The target is a methyltransferase domain-containing protein from a Patescibacteria bacterium, and the site on it sets a mixed chemical problem. Greasy and aromatic side chains (Phe49, Val53, Val75, Trp77) lie beside acids (Asp59, Asp79, Glu81, Glu106) and bases (Arg55, Arg87, Lys89, Lys140). A binder must cover the first group while answering the charges of the others.

Target sequence: MNTFSDPQNIVEQGDFFPGQEVADFGVGSGAYTMAIARKIAGDPKSRVFAIDVQRDLLDRVASEAENEHLDSVNVVWGDLETQGGSRLKDASVSAVVIANTLFQLEDKKAVLKEAWRVLRSDGRLIIVDWSESFGNIGPKEDHVVTEATAKTLTEETGFIFDRNLKAGEHHYGFMSRKN

The binder is a 74-residue miniprotein: two helices joined by a long, tyrosine-rich loop. In the starting design, the first parent, the model finds no reliable placement against the target.

Starting binder sequence: SRLTPEQRERARQLLRQMREVLSKTDEDYASPDYYYPDYGVYPLTPEQQREVARRLRERLYRRLKEQLEDVLSQ

Modelled complex:
């Protein structure tokens, strides 16, 4: 069994289906954006908004999506730590994914408030992050956002915990809902 | 510390990107692309683009610096 985090495995647990609009907060390698786009493919209303401050990462994901003919992928150059900085409208998406991104951000509450703002009623938030520092991969120990801290921050923002997700070794994952 | 060839190339790329951020203006980073009026993305005025670009440059530089520090500390 794969013991490391696998974006496809998380997406399979995340209640994704065609016709949804989804925001991926923090693109990274693009693995979550691509996995989501494949899972929701087959409906012209499907959208994945991939949001990051690093334009080279967005360009790479846009190119990969074009090569796979995943027309639902839309890259957005935005600042997740500023209110409105995702550039998405209020209540415009069914789900927000924040994967391997919280540990990199200074203002984690701001990002969660932005996720809250863009989610529709009954929308869901999926958090995946490193549970520990691991060798030369991922965050330093003092940058780790523990599962307990992440859950506390989401509850303080107003999210209601739904369930844990299997994220593999050295990671945690969970889903929360806006209402 | 001993970096692998891959880690050394990563550090070089990060340093190049950091230098590029410092050498460019807010207008060089302003971007009107990815406008989707019916898909839940707000269009920005030119002044709003400039303000976003300035903030994004500052955050990008900070993110690159942290990534470089992580590479060098391994």
């Amino acid at each position: 069994m794969n013991t490391f985090s696998d974006p496809q495995n998380i997406v399979e647990q995340g209640d994704f289906f065609p016709g949804q609009e989804v925001a991926d907060f923090g693109v990274g390698s693009g693995a979550y954006t691509m996995a989501i786009a494949r899972k929701i493919a087959g409906d012209p209303k499907s959208r994945v908004f991939a949001i990051d401050v690093q334009r080279d990462l967005l360009d790479r994901v846009a190119s990969e999506a074009e090569n796979e003919h995943l027309d639902s992928v839309n890259v957005v150059w935005g600042d997740l730590e500023t209110q409105g900085g995702s550039r998405l409208k209020d209540a415009s998406v069914s789900a927000v994914v924040i994967a391997n991104t919280l540990f990199q951000l200074e203002d984690k509450k701001a990002v969660l408030k932005e996720a809250w703002r863009v989610l529709r009623s009954d929308g869901r938030l999926i958090i995946v992050d490193w549970s520990e520092s691991f060798g030369n991969i991922g965050p330093k120990e003092d940058h780790v956002v523990t599962e307990a801290t992440a859950k506390t921050l989401t509850e303080e923002t107003g999210f209601i915990f739904d369930r844990n997700l299997k994220a593999g070794e050295h990671h945690y994952g969970f889903m929360s809902r806006k209402n | 510390s001993r970096l692998t060839p891959e880690q050394r190339e990563r550090a070089r790329q990060l340093l190049r990107q950091m230098r590029e951020v410092l050498s460019k203006t807010d207008e060089d980073y302003a971007s009107p692309d990815y406008y989707y009026p019916d898909y839940g993305v707000y269009p920005l005025t030119p002044e709003q683009q400039r303000e976003v670009a300035r903030r994004l440059r500052e955050r990008l530089y900070r993110r690159l610096k942290e990534q470089l520090e992580d590479v060098l500390s391994q």

Structures and outcomes alike are computed, taken from a model's own judgement of the interface; nothing here has been measured.

The first candidate carries L64F, a mutation on the binder's second helix that exchanges one hydrophobic side chain for a larger, aromatic one. It is expected to reduce affinity, so the parent stands. Neither Leu64 nor Phe64 has a dependable contact in the model, so the contacts cannot explain the result.

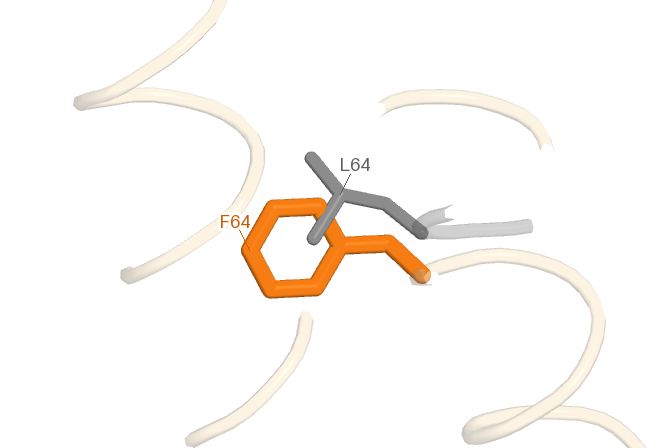
L64F, with the old binder laid onto the new pose: old side chain gray, new one orange, and no residue of the target (blue in these close-ups) near enough to be drawn. Only one of the repeated predictions is pictured each time, with dashes for its possible hydrogen bonds; the description keeps to bonds found in a majority of the models.

Next comes R55I, also on helix 2, replacing a long, positively charged side chain with a short aliphatic one. This too is expected to reduce affinity, and the parent is kept. The lost positive charge may matter, but with no reliable placement before or after, that remains a guess.

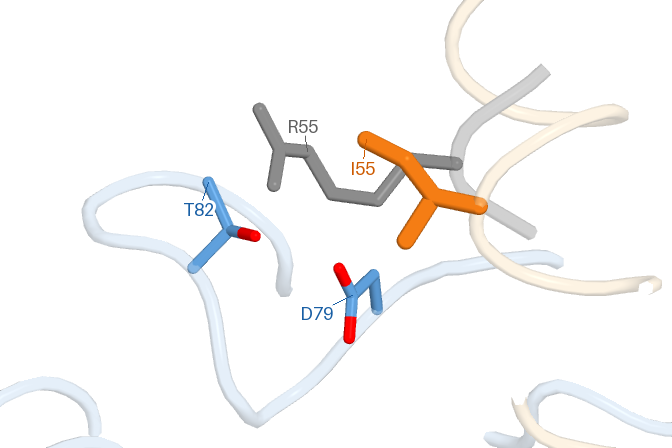
R55I on the binder, with the target's Asp79 and Thr82.

A third candidate combines A53F and R55Y, placing two aromatic rings on the same stretch of helix 2. The pair is expected to reduce affinity, and the parent is unchanged. Again the model shows no settled contact for either position, and the two effects cannot be separated.

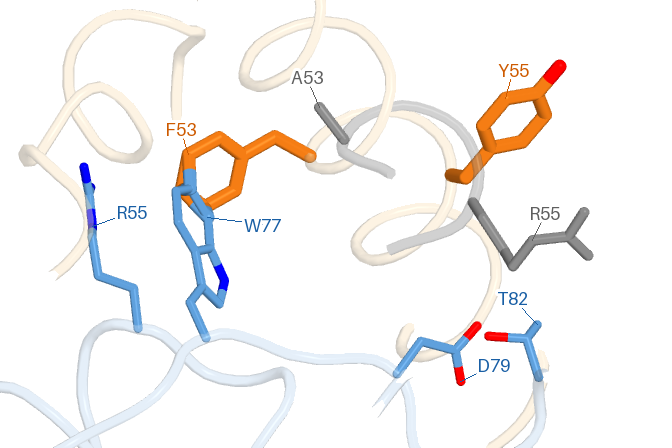
A53F and R55Y on the binder, with the target's Arg55, Trp77, Asp79 and Thr82.

Y42L and R63Q are then tried together, the first in the loop and the second on helix 2. The candidate is expected to enhance affinity and becomes the new parent. Leu42 now lies against the target's Lys89, and its backbone hydrogen-bonds to the backbone of Arg87; Gln63 only grazes Gln54. An aliphatic side chain may suit the carbon chain of Lys89, though the pair does not show which mutation helps.

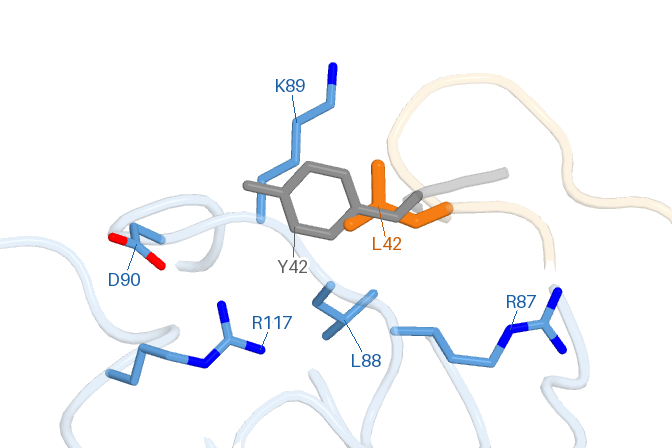
Y42L on the binder, with the target's Arg87, Leu88, Lys89, Asp90 and Arg117.

On this parent, Y29F removes a hydroxyl in the loop and V52I lengthens an aliphatic side chain on helix 2. Together they are expected to reduce affinity, so the parent remains. Val52 had rested on the target's Trp77 and Gly78, while Tyr29 made slight contact with Arg55 and Trp77. The new model holds no reliable placement for either residue. Ile52 may be too bulky for its spot, but the pairing leaves this open.

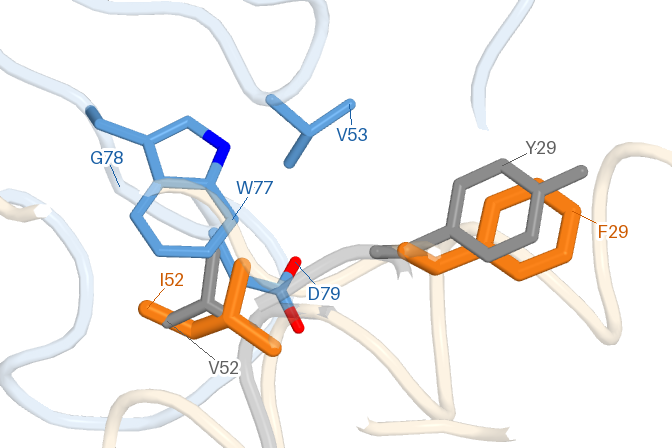
Y29F and V52I on the binder, with the target's Val53, Trp77, Gly78 and Asp79.

L42Y restores the original loop tyrosine while keeping Gln63. It is expected to reduce affinity, and Leu42 stays in the parent. The leucine's contact with Lys89 and its backbone bonding to Arg87 are no longer reliably placed. Because only this residue changes, the drop belongs to position 42, where the larger, more polar tyrosine seems a poorer fit.

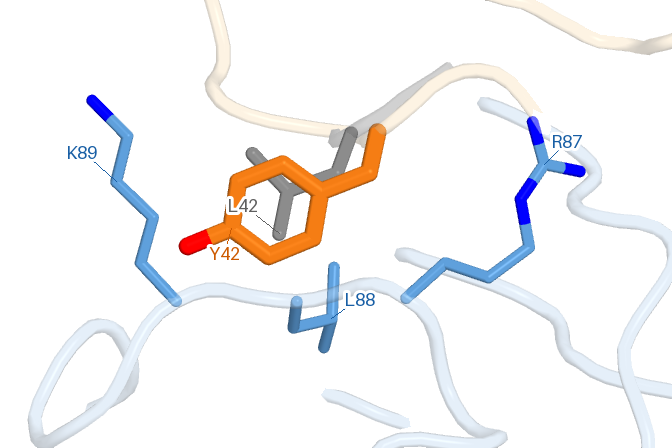
L42Y on the binder, with the target's Arg87, Leu88 and Lys89.

L56A trims a side chain on helix 2 down to a single methyl group. It is expected to enhance affinity greatly, and Ala56 joins Leu42 and Gln63 in the parent. Leu56 touched the target's Val53 and Gln54; Ala56 keeps only Val53. Elsewhere, Ser31 reaches Trp77 and Tyr34 reaches Asp59 and Val75, while Asp33 loses a salt bridge with Arg87 and Tyr35 its bond to Asp59. The smaller residue may let the loop settle better, since its own contacts do not account for the gain.

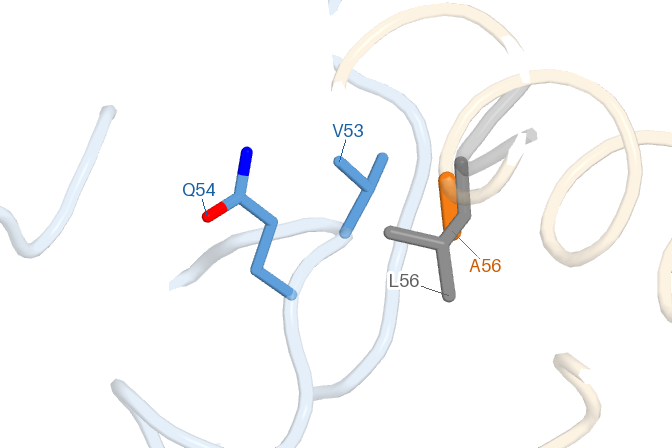
L56A on the binder, with the target's Val53 and Gln54.

The following candidate joins Y39N in the loop with R59Q on helix 2. Affinity is expected to stay about the same, and the parent is retained. Asn39 still skims Phe49 and Asn74 but leaves Arg47. Arg59 gives up its salt bridge with the target's Glu81, while Gln59 hydrogen-bonds to Gln54. That new polar contact may offset the lost charge pairing.

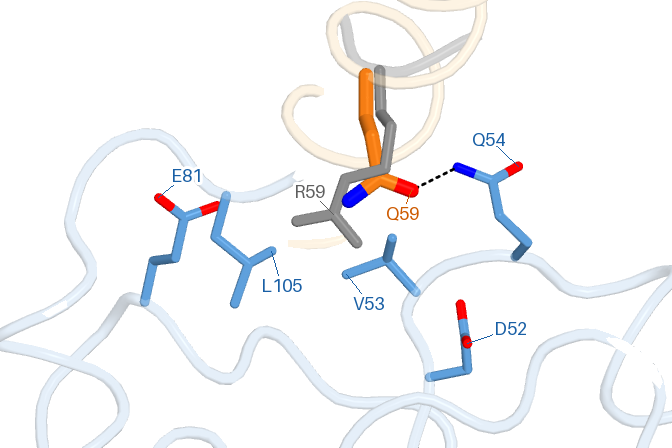
R59Q on the binder, with the target's Asp52, Val53, Gln54, Glu81 and Leu105.

Y34P replaces a loop tyrosine with proline. It is expected to reduce affinity, leaving the parent in place. Tyr34 had covered the target's Arg55, Leu58, Asp59, Val75 and Trp77, hydrogen-bonded to Asp59, and bonded through its backbone to Arg87. Pro34 keeps only Arg55. Proline has no aromatic ring or hydroxyl, which probably explains much of the loss.

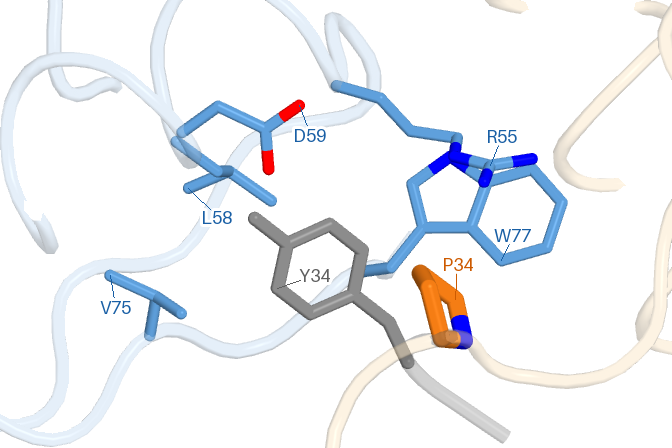
Y34P on the binder, with the target's Arg55, Leu58, Asp59, Val75 and Trp77.

L42R and R55L come together, adding a positive charge in the loop and removing one from helix 2. The candidate is expected to reduce affinity, and the parent holds. Arg42 keeps the backbone bonding to Arg87 but loses the side-chain contacts with Arg87 and Lys89, and sits near another base, Arg117. Leu55 touches Asp79 but cannot form the salt bridges Arg55 made with Asp79 and Glu81. Both changes look unfavorable on charge, though their shares are unknown.

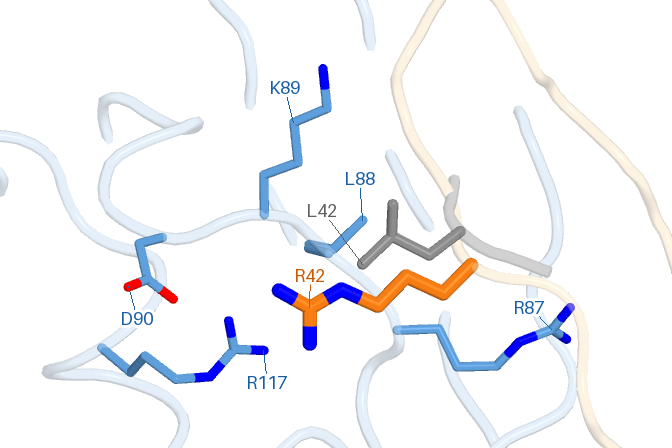
L42R on the binder, with the target's Arg87, Leu88, Lys89, Asp90 and Arg117.

S31N in the loop is paired with E66F on helix 2. This candidate is expected to reduce affinity greatly, and the parent is kept. Ser31 had rested against the target's Arg55 and Trp77; Asn31 only brushes Arg55. Phe66, by contrast, gains contact with His143, which Glu66 scarcely reached. The loss at Trp77 makes the larger Asn31 a suspect, but the pair is not resolved.

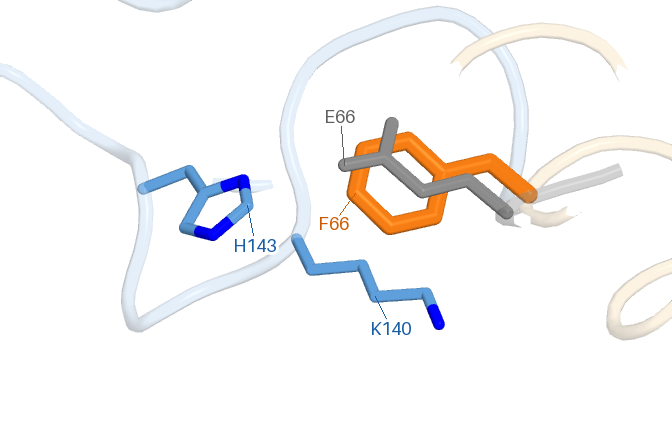
E66F on the binder, with the target's Lys140 and His143.

R59Y, made alone, puts an aromatic side chain where Arg59 faces Val53 and Glu81. Affinity is expected to be about unchanged, and the parent keeps its arginine. Tyr59 stays on Val53, adds Leu105, and exchanges the salt bridge with Glu81 for a hydrogen bond. The gained contact plausibly balances the lost charge pairing.

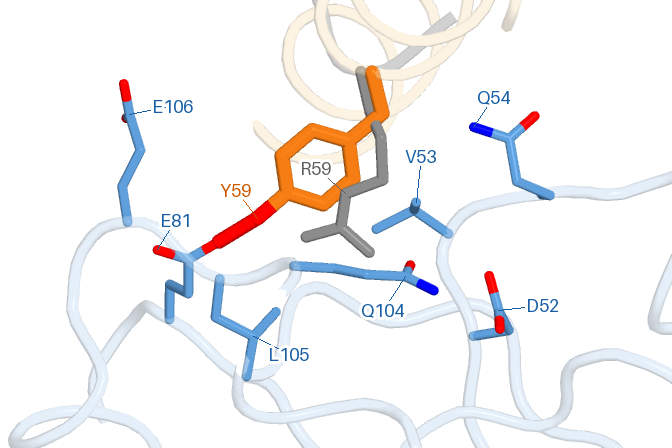
R59Y on the binder, with the target's Asp52, Val53, Gln54, Glu81, Gln104, Leu105 and Glu106.

L42Q tests a polar, uncharged side chain in the loop. It is expected to reduce affinity, so Leu42 remains. Gln42 retains the backbone bonding to Arg87 and touches its side chain, but drops Lys89. Tyr39 even gains a hydrogen bond to the target's Arg47, while Tyr35 loses Trp77. With the backbone bonding intact, the penalty plausibly reflects the more polar side chain.

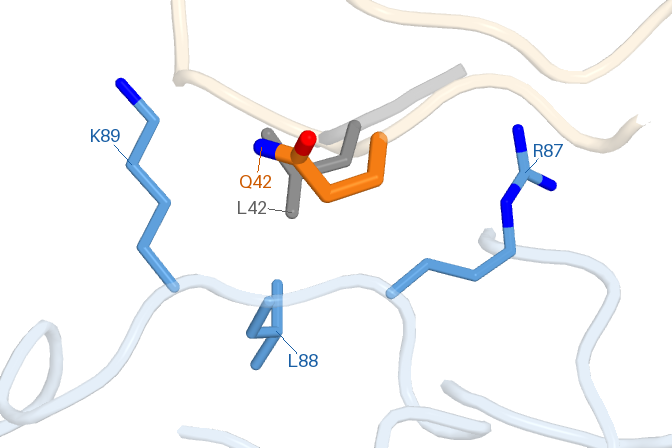
L42Q on the binder, with the target's Arg87, Leu88 and Lys89.

Y35R and R59E change an aromatic loop residue to a base and a helix 2 base to an acid. Affinity is expected to hold steady, and the parent is not replaced. Arg35 finds no lasting contact, whereas Tyr35 had covered Trp77. Glu59 loses the salt bridge with Glu81 and only skims Val53 and Gln54. New contacts from Ala30 and Gln49 to Trp77, and from Asp70 to Lys140, may compensate.

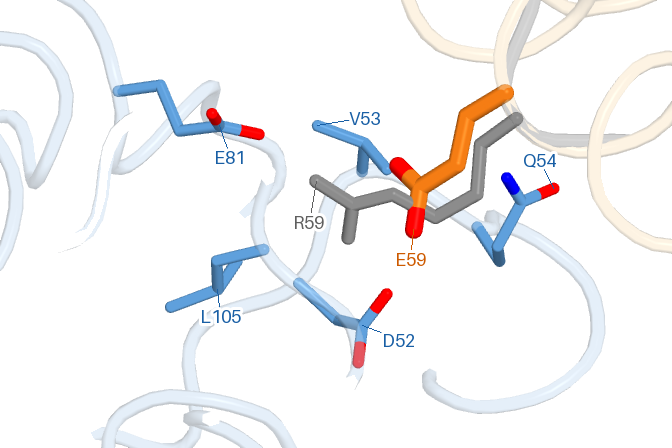
R59E on the binder, with the target's Asp52, Val53, Gln54, Glu81 and Leu105.

D38E and L42Y follow, both in the loop. The pair is expected to reduce affinity, and the parent stays. Glu38 loses the light touch Asp38 had on Asn74 and Val75. Tyr42 keeps its backbone bonding to Arg87 and gains a side-chain bond to the backbone of Gly84, yet leaves Lys89. The added bond evidently does not make up for the pair's costs, which remain unseparated.

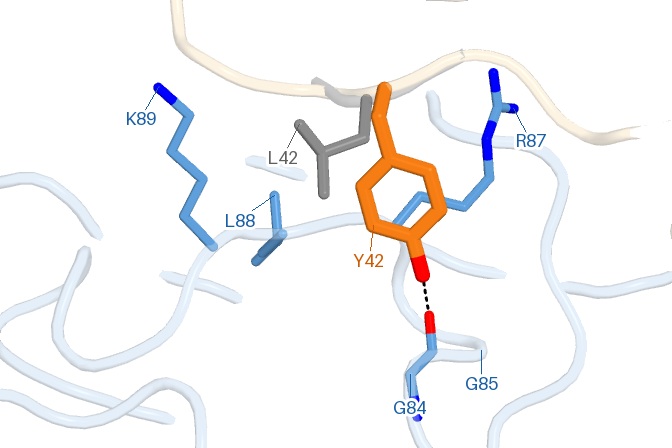
L42Y on the binder, with the target's Gly84, Gly85, Arg87, Leu88 and Lys89.

Y35L and Y39N remove two aromatic rings from the loop. They are expected to reduce affinity, and the parent is unchanged. Leu35 still covers Trp77 but loses the backbone bond to Arg87; Asn39 rests on Asn74 and no longer reaches Arg47 or Phe49. The contacts do not show which mutation is responsible.

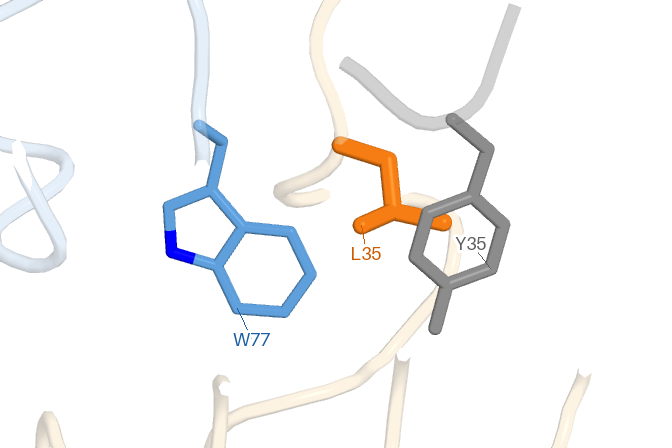
Y35L on the binder, with the old binder laid onto the new pose and the target's Trp77.

E51Q and E66W replace two acids on helix 2, one with a neutral amide and one with a large aromatic. The candidate is expected to enhance affinity and becomes the parent. Gln51 hydrogen-bonds to the target's Asp79, which Glu51 barely met; removing like charge may help. Trp66 covers Gln104 and His143. The credit cannot be divided between them.

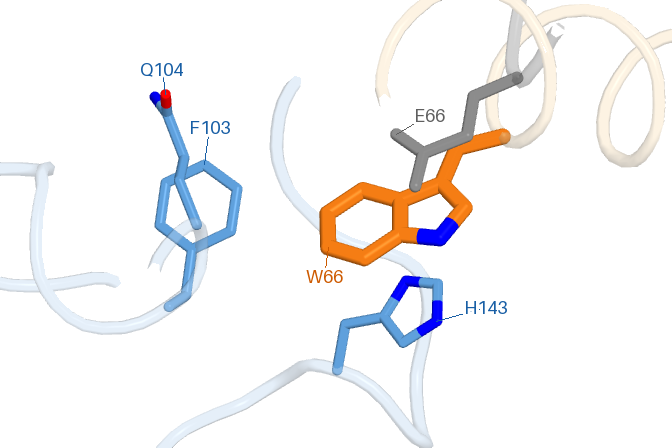
E66W on the binder, with the target's Phe103, Gln104 and His143.

That last parent is the best design overall, carrying Y42L, R63Q, L56A, E51Q and E66W. Its affinity is predicted to be far above that of the starting design, and its modelled interface is confident.

Final binder sequence: SRLTPEQRERARQLLRQMREVLSKTDEDYASPDYYYPDYGVLPLTPEQQRQVARRARERLYRQLKWQLEDVLSQ

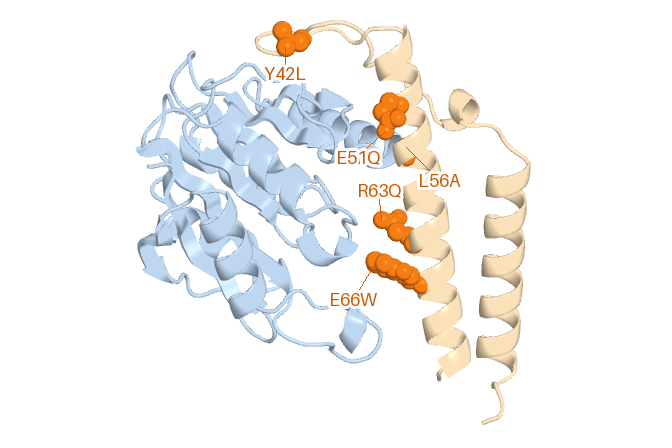
The whole complex, target pale blue and binder pale orange, with the side chains that differ from the start as orange spheres.

What this target wants, as far as the predictions favor anything, is a loop that covers Trp77 and holds Arg87, beside a helix that answers the acids. At binder position 42 they favor leucine: tyrosine and glutamine each do worse alone, and arginine does worse in a pair. Backbone bonding to Arg87 is not enough there. Position 34 favors tyrosine over proline, joining aromatic cover of Trp77 to a hydrogen bond with Asp59.

On helix 2, position 55 favors arginine, which pairs with Asp79; isoleucine alone is worse, as are the pairs containing tyrosine or leucine. Position 56 favors small alanine over leucine. Position 59 is forgiving: tyrosine is neutral alone, as are glutamine and glutamate in pairs, so its salt bridge with Glu81 seems dispensable.

Other lessons are looser. Tryptophan at 66 and glutamine at 51 are favored together, but phenylalanine at 66 appears in a much poorer pair with S31N, so contact with His143 alone is no guarantee. Keeping Ser31 and Val52 is prudent, not proven. Position 35 gives mixed signals, neutral as arginine in one pair and worse as leucine in another. The predictions advise against polar or charged side chains at 42, loss of the positive charge at 55, and added bulk at 64.